Q: The target is a resolvase from Cyanophyceae, with this sequence: MKLSSYAKKIGVSYKTAHRWWKAGQISGYQLPTGTIIITEEQNYAREKIACIYARVDTIAEKQQLEKQAIKLEKYVIAKKYQIYKVHQEIASGFSDRRNLLNQVLRDDNYNILIVEDCDKLAANGINYIKILLEKTGKKLEIVNFCLSS

The starting design is a 75-residue minibinder: GLNFEPGMSAAELTAIARQELIDAARFLREMPRRAAEATRRSGRQYSFSYDPNVMPEARPRVARELRAGIRSNAQ

Predicted complex (target, then binder):
Amino acid sequence: MKLSSYAKKIGVSYKTAHRWWKAGQISGYQLPTGTIIITEEQNYAREKIACIYARVDTIAEKQQLEKQAIKLEKYVIAKKYQIYKVHQEIASGFSDRRNLLNQVLRDDNYNILIVEDCDKLAANGINYIKILLEKTGKKLEIVNFCLSS
Amino acid sequence: GLNFEPGMSAAELTAIARQELIDAARFLREMPRRAAEATRRSGRQYSFSYDPNVMPEARPRVARELRAGIRSNAQ
Repeated sequence: MKLSSYAKKIGVSYKTAHRWWKAGQISGYQLPTGTIIITEEQNYAREKIACIYARVDTIAEKQQLEKQAIKLEKYVIAKKYQIYKVHQEIASGFSDRRNLLNQVLRDDNYNILIVEDCDKLAANGINYIKILLEKTGKKLEIVNFCLSS
Repeated sequence: GLNFEPGMSAAELTAIARQELIDAARFLREMPRRAAEATRRSGRQYSFSYDPNVMPEARPRVARELRAGIRSNAQ
């Protein structure tokens, strides 16, 4: 498939997909016309790029923050996703001024946001965050929901 | 977290609270360094942020109850 179609499929910007192809992180070749074609077999292994977001409300929960991040990393590795970034934030789930969450929502270099459960992402407005992610080609994956079926 | 037992003196409660603040301050100084070290070791980008407006208290149960109350009142 074309690099542009690949970028759309995996939920990253064209600039990001182009950077990955030039770095050899995704496999493909360039036609004489300049069009870049991505080979599908290798792309399955690199299609899912995970951003991990861990959060607790207060500094009193600092150890739980570290345990949360470790749990999420293990989950992502077991799912064979690539880990892009691991964010650990101490902030209220009611705050809309969270430094790292705001960075996560603006970042185009991943396609799956990983959180332990809903209240770790936000105390309110989860569905709005999910819609924003989906409009930018990203998915929200809640680990406790996925494990509790 | 803060450990409170019935019958504790004001001095004992103050000492426990003071120790928790010391431990929190140490953690806040160390976490950016540990994130940078983990980044170097693994090649993964680790980042840490602390909102200074969050009170150092055991708030997760309180936050969940407030969220439930806000939803109830907003309906």

What does the site look like?

A: On the target, a strand runs from Lys85 to Ala91, offering backbone hydrogen bonds. Nearby are the hydrophobic Ile59, Leu65 and Leu100 and the charged Lys62, Glu66 and Glu73. All structures and binding effects here are computed, not measured.

Q: What does Y46V+E57Q do to the binder?

A: Tyr46 is in the binder's strand and Glu57 in its second helix. Their partners are unknown, since the starting design has no reliable placement on the target. Predicted affinity is lower. The mutant cannot be placed either, so contacts offer no explanation.

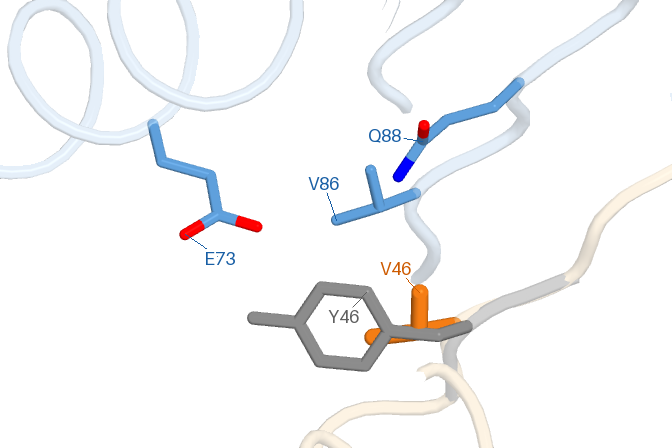
Y46V is shown near target Glu73, Val86 and Gln88, with the old side chain gray, the new one orange and target residues blue. Here and below, any dashes link polar atoms that lie close in one sampled model; the text goes by what most predictions agree on, which may be fewer bonds.

Q: And L28F alone?

A: Leu28 lies in the binder's first helix, with no established partner. The mutant is expected to be a weaker binder than the start. Where the larger ring would sit is uncertain.

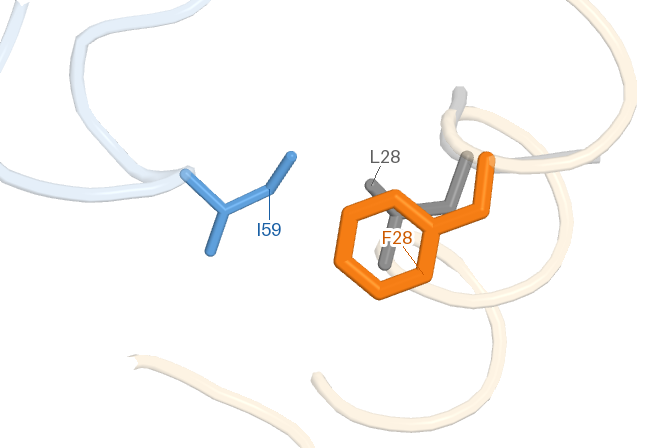
L28F is shown beside target Ile59.

Q: What about F27Y+A63G?

A: Phe27 and Ala63 belong to the binder's first and second helices, their contacts unknown. Predicted affinity is about unchanged, and the pose stays unresolved. The start remains the running best.

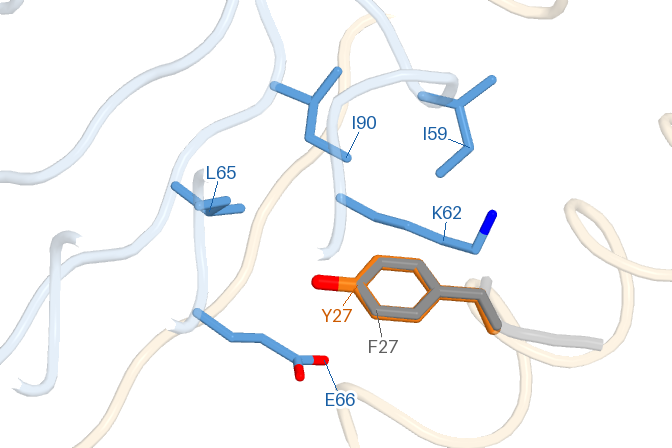
F27Y is shown among target Ile59, Lys62, Leu65, Glu66 and Ile90.

Q: How does F27E+L28Y+R67I fare?

A: It makes two first-helix positions more polar and removes a charge from the second helix, all without known partners. Together the substitutions are predicted to weaken binding. No dependable pose emerges to show why.

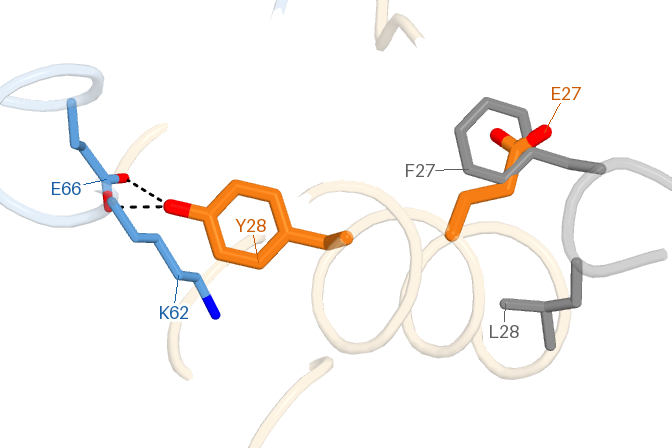
F27E and L28Y appear near target Lys62 and Glu66, with the old binder overlaid on the new pose.

Q: And R64I+R67K?

A: Both arginines are in the binder's second helix, with no contacts to assign. Binding is predicted to stay much the same, and placement is still uncertain, so neither substitution is kept.

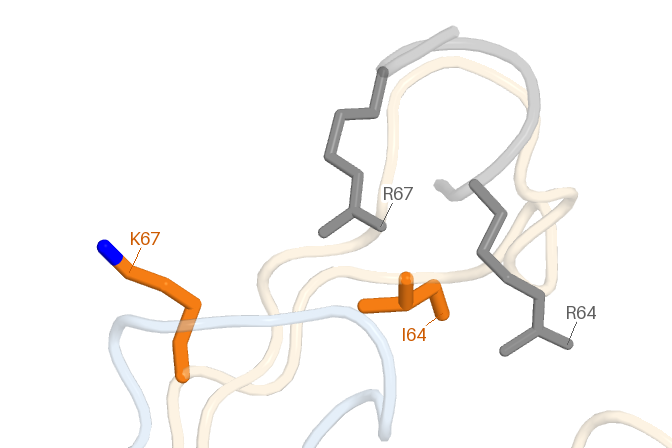
R64I+R67K is shown with the old binder overlaid on the new pose and no target residue nearby.

Q: What happens with Y46D+R59G?

A: The binder trades its strand tyrosine for an acid and a second-helix arginine for glycine, their earlier contacts unknown. Predicted affinity is lower. Aspartate generally suits strands poorly, as glycine does helices, but without a trustworthy pose that reason is conjecture.

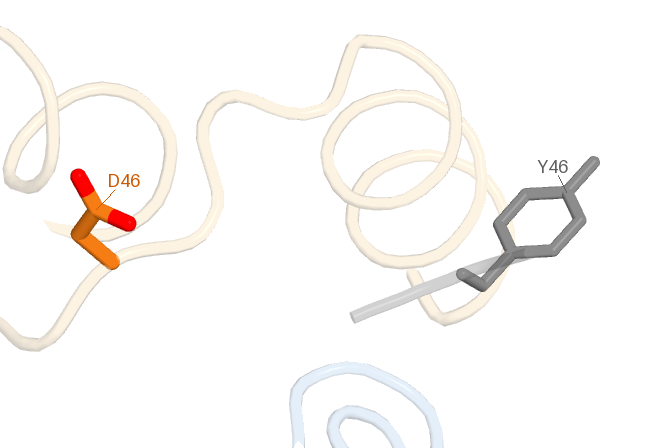
Y46D is shown with the old binder superposed on the new pose and no target residue in range.

Q: What about R44M+L66M?

A: Methionine replaces the binder's loop residue Arg44 and second-helix Leu66, neither with a known partner. A weaker binder is expected. Its position is again unsettled, leaving the cause open.

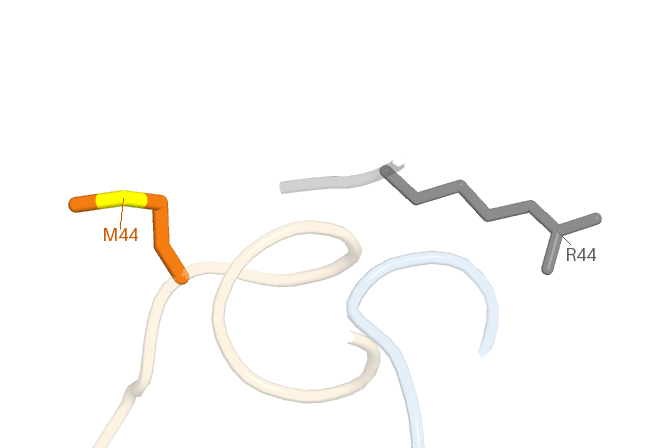
R44M appears without nearby target residues, with the old binder laid over the new pose.

Q: And A24N+A25P+F27Y?

A: All three are in the binder's first helix, whose contacts are undefined. The combination is predicted to weaken binding. Proline may disrupt the helix, though no reliable pose or separate substitution confirms that.

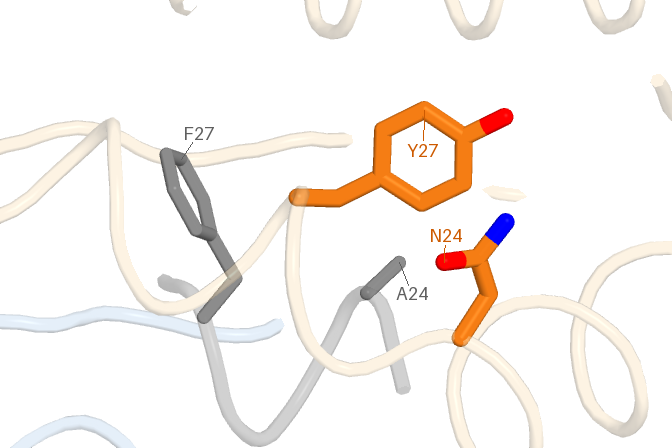
A24N and F27Y are shown with the old binder overlaid on the new pose and no target residue close by.

Q: How about F27W+R44M?

A: This enlarges the binder's ring at 27 and removes the loop charge at 44, both without assigned partners. Predicted affinity is lower, with no settled pose to interpret. The start is still the running best.

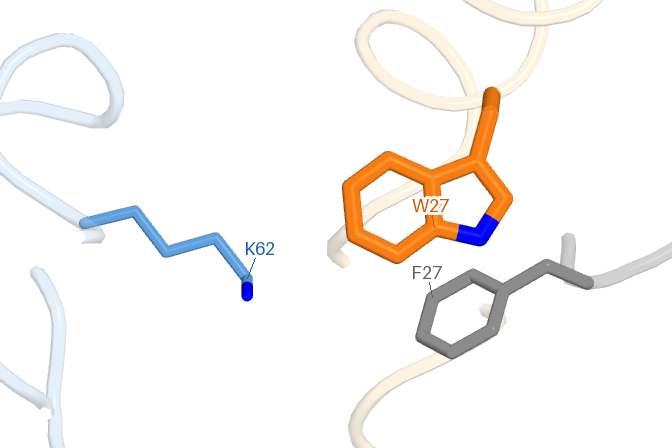
F27W appears near target Lys62, with the old binder superposed on the new pose.

Q: What does A24S+S72R do?

A: Ala24 is in the binder's first helix and Ser72 in its second, neither with known contacts. Predicted affinity is higher, making this the running best, and the binder now takes a well-defined position. Ser24 rests against target Ile59 and hydrogen bonds to target Lys62, while Arg72 has no consistent partner. A small hydroxyl side chain plausibly suits this spot between a hydrophobic group and an amine, though neither substitution is tested alone.

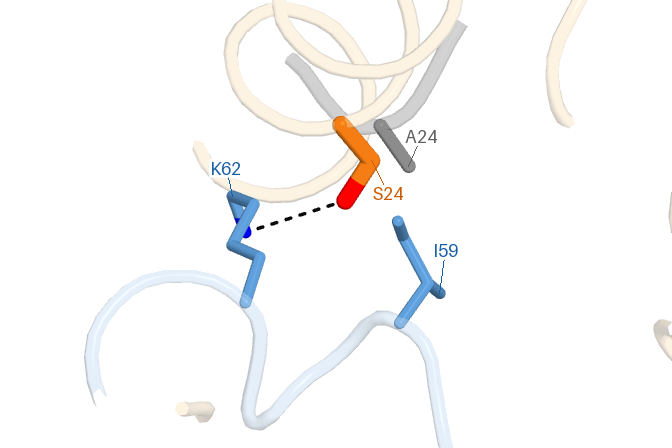
A24S is shown with target Ile59 and Lys62.

Q: From there, what about R34Y+D51Y?

A: Binder Arg34, in the first helix, forms a salt bridge with target Glu66. Binder Asp51, in a loop, shares a backbone hydrogen bond with target Ile90 and lies against Ala91. The mutant is expected to be a far weaker binder, and the defined pose is lost. Removing the charge pair or crowding the strand with a ring could each be responsible.

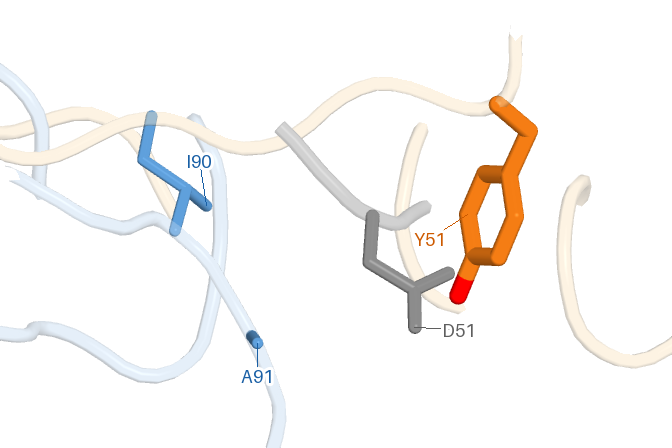
D51Y appears near target Ile90 and Ala91, with the mutant overlaid on the earlier design's pose.

Q: And S49N?

A: Ser49, in the binder's strand, pairs through its backbone with target Gln88 and Ile90 and touches Glu89 and Leu100. The substitution is predicted to strengthen binding and joins the running best. Asn49 keeps those contacts and adds a hydrogen bond to target Glu89, probably because its amide reaches farther than the hydroxyl.

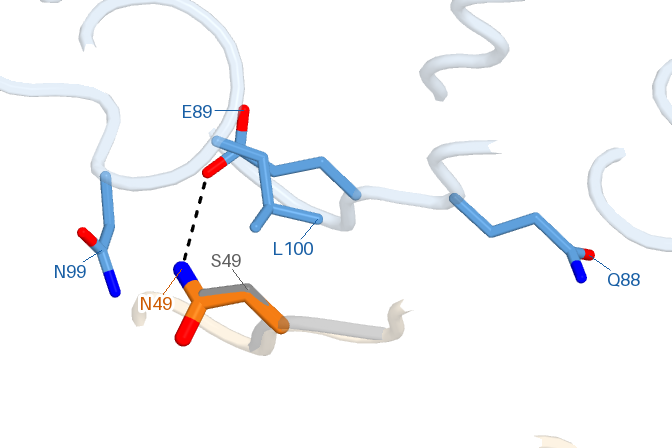
S49N is shown with target Gln88, Glu89, Asn99 and Leu100.

Q: What comes of E20K+R34D?

A: The binder's first helix makes salt bridges from Glu20 to target Lys62 and from Arg34 to target Glu66. With both charges reversed, predicted affinity is far lower, and the binder can no longer be placed reliably. Attraction presumably turns into repulsion, although the two effects cannot be separated.

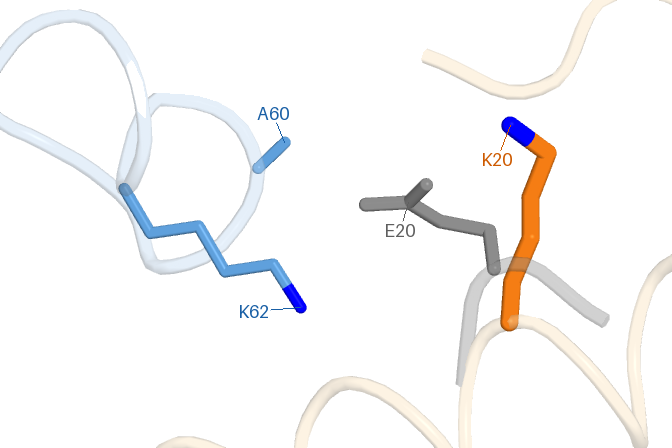
E20K is shown near target Ala60 and Lys62.

Q: What about R44V+E65R?

A: The binder's loop residue Arg44 leans on target Ile83, and its second-helix Glu65 sits near another negative charge, target Glu61. A stronger binder is expected, and this becomes the running best. Val44 touches both Ile83 and Lys85 of the target, while Arg65 makes no lasting contact. Snugger packing, relief of repulsion or both could account for the gain.

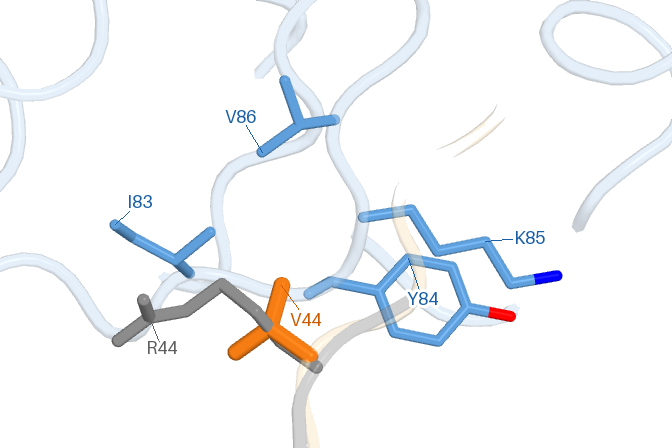
R44V is shown alongside target Ile83, Tyr84, Lys85 and Val86.

Q: And E20K+D23N?

A: Binder Glu20 has its salt bridge to target Lys62, which Asp23, on the same binder helix, only grazes. Predicted affinity is lower. Lys20 finds no stable partner, and Asn23 still just brushes Lys62. Binder Ser24 also loses its hydrogen bond to that lysine, and binder Tyr50 its contact with target Ile59. The likely cause is a positive charge facing Lys62, unsettling neighboring contacts too.

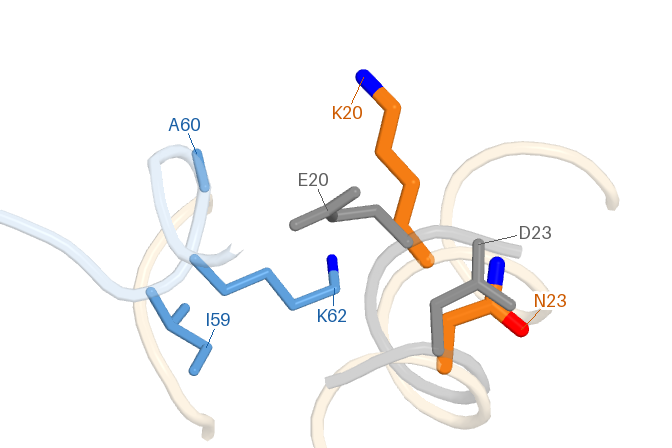
E20K+D23N is shown near target Ile59, Ala60 and Lys62.

Q: How does N49H compare?

A: Binder Asn49 pairs with the backbone of target Gln88 and Ile90, hydrogen bonds to Glu89 and lies against Glu89 and Leu100. Predicted affinity is essentially level, so asparagine stays. His49 retains the hydrogen bonds, which may explain the tie. It rests against target Asn99 and Leu100, while binder Tyr50 loses touch with target Ile59.

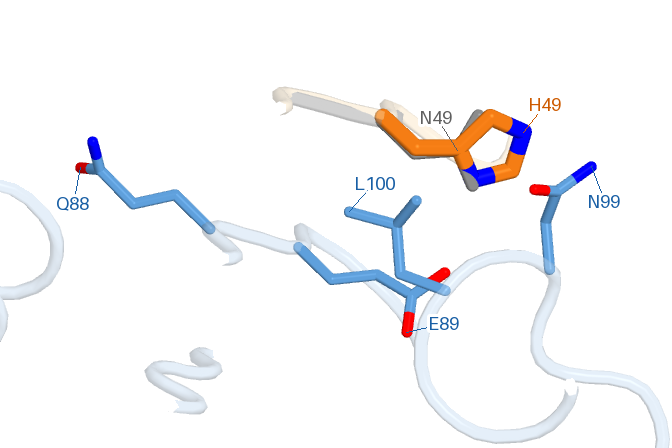
N49H is shown with target Gln88, Glu89, Asn99 and Leu100.

Q: What about S24D+A25V?

A: Binder Ser24 touches target Ile59 and hydrogen bonds to Lys62, while its helix neighbor Ala25 has no regular partner. Expected binding is about the same, and the running best stands. Asp24 keeps the Ile59 contact and forms a salt bridge with Lys62, and Val25 stays out of steady contact. A charge here seems to offer little over a hydroxyl, unless valine masks a gain.

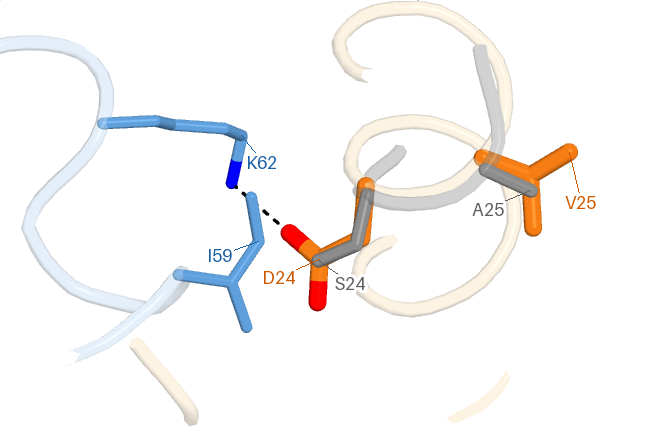
S24D+A25V is shown with target Ile59 and Lys62.

Q: And N49S+D51E+P60R?

A: Binder Asn49 has its backbone pairing and its contacts with target Glu89 and Leu100. Binder Asp51 meets target Ile90 and Ala91, and Pro60, in the second helix, has no persistent contact. Predicted affinity is far higher, giving a new running best.

The pose shifts, but the backbone bonds survive. Ser49 now hydrogen bonds to target Asn99 and still touches Leu100. Glu51 stays against target Ala91 and adds a hydrogen bond to Ser95, while Arg60 finds no steady partner. Binder Val54 gains contact with target Ile59 and Ile90 as binder Tyr50 leaves Ile59. Glutamate's longer reach may favor this arrangement, but no substitution can take sole credit. Since asparagine outperforms serine earlier, the preference at 49 may depend on context, or the other changes may outweigh a loss there.

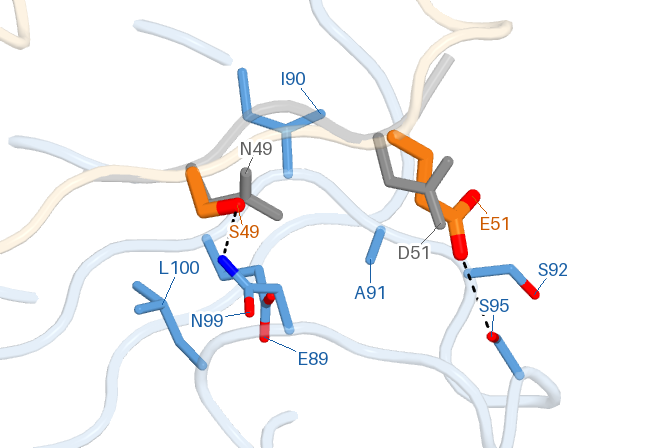
N49S and D51E are shown among target Glu89, Ile90, Ala91, Ser95, Asn99 and Leu100.

Q: Which design is best overall?

A: That one, which is expected to be a far stronger binder than the start. It carries A24S+R44V+D51E+P60R+E65R+S72R, with serine restored at 49.

Its sequence is: GLNFEPGMSAAELTAIARQELIDSARFLREMPRRAAEATRRSGVQYSFSYEPNVMPEARRRVARRLRAGIRRNAQ

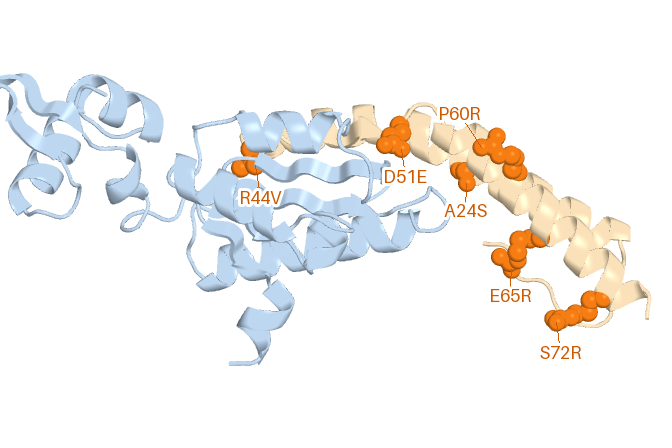
The whole final complex shows the target in pale blue and the binder in pale orange, with side chains that differ from the start as orange spheres.

Q: So what does this target want from a binder?

A: The predictions favor backbone pairing of binder residues 45, 47, 49 and 51 with target Val86, Gln88 and Ile90. Along that stretch they favor a hydrogen-bonding side chain at 49 and, within combined substitutions, valine at 44 and glutamate at 51. Binder Tyr46 hydrogen bonds to target Glu73, and binder Phe48 covers target Leu65 and Ile90.

Beside the strand, the binder's hydrophobic Phe27, Leu28 and Val54 gather around target Ile59, though the mutants do not establish that these are optimal. The first helix also complements the target's charges, with an acid at 20 and a small polar residue at 24 for Lys62, and arginine at 34 for Glu66.

The predictions disfavor mutants that reverse those charges or put tyrosines at 34 and 51 together. An acid at binder position 65, near target Glu61, is probably also best avoided.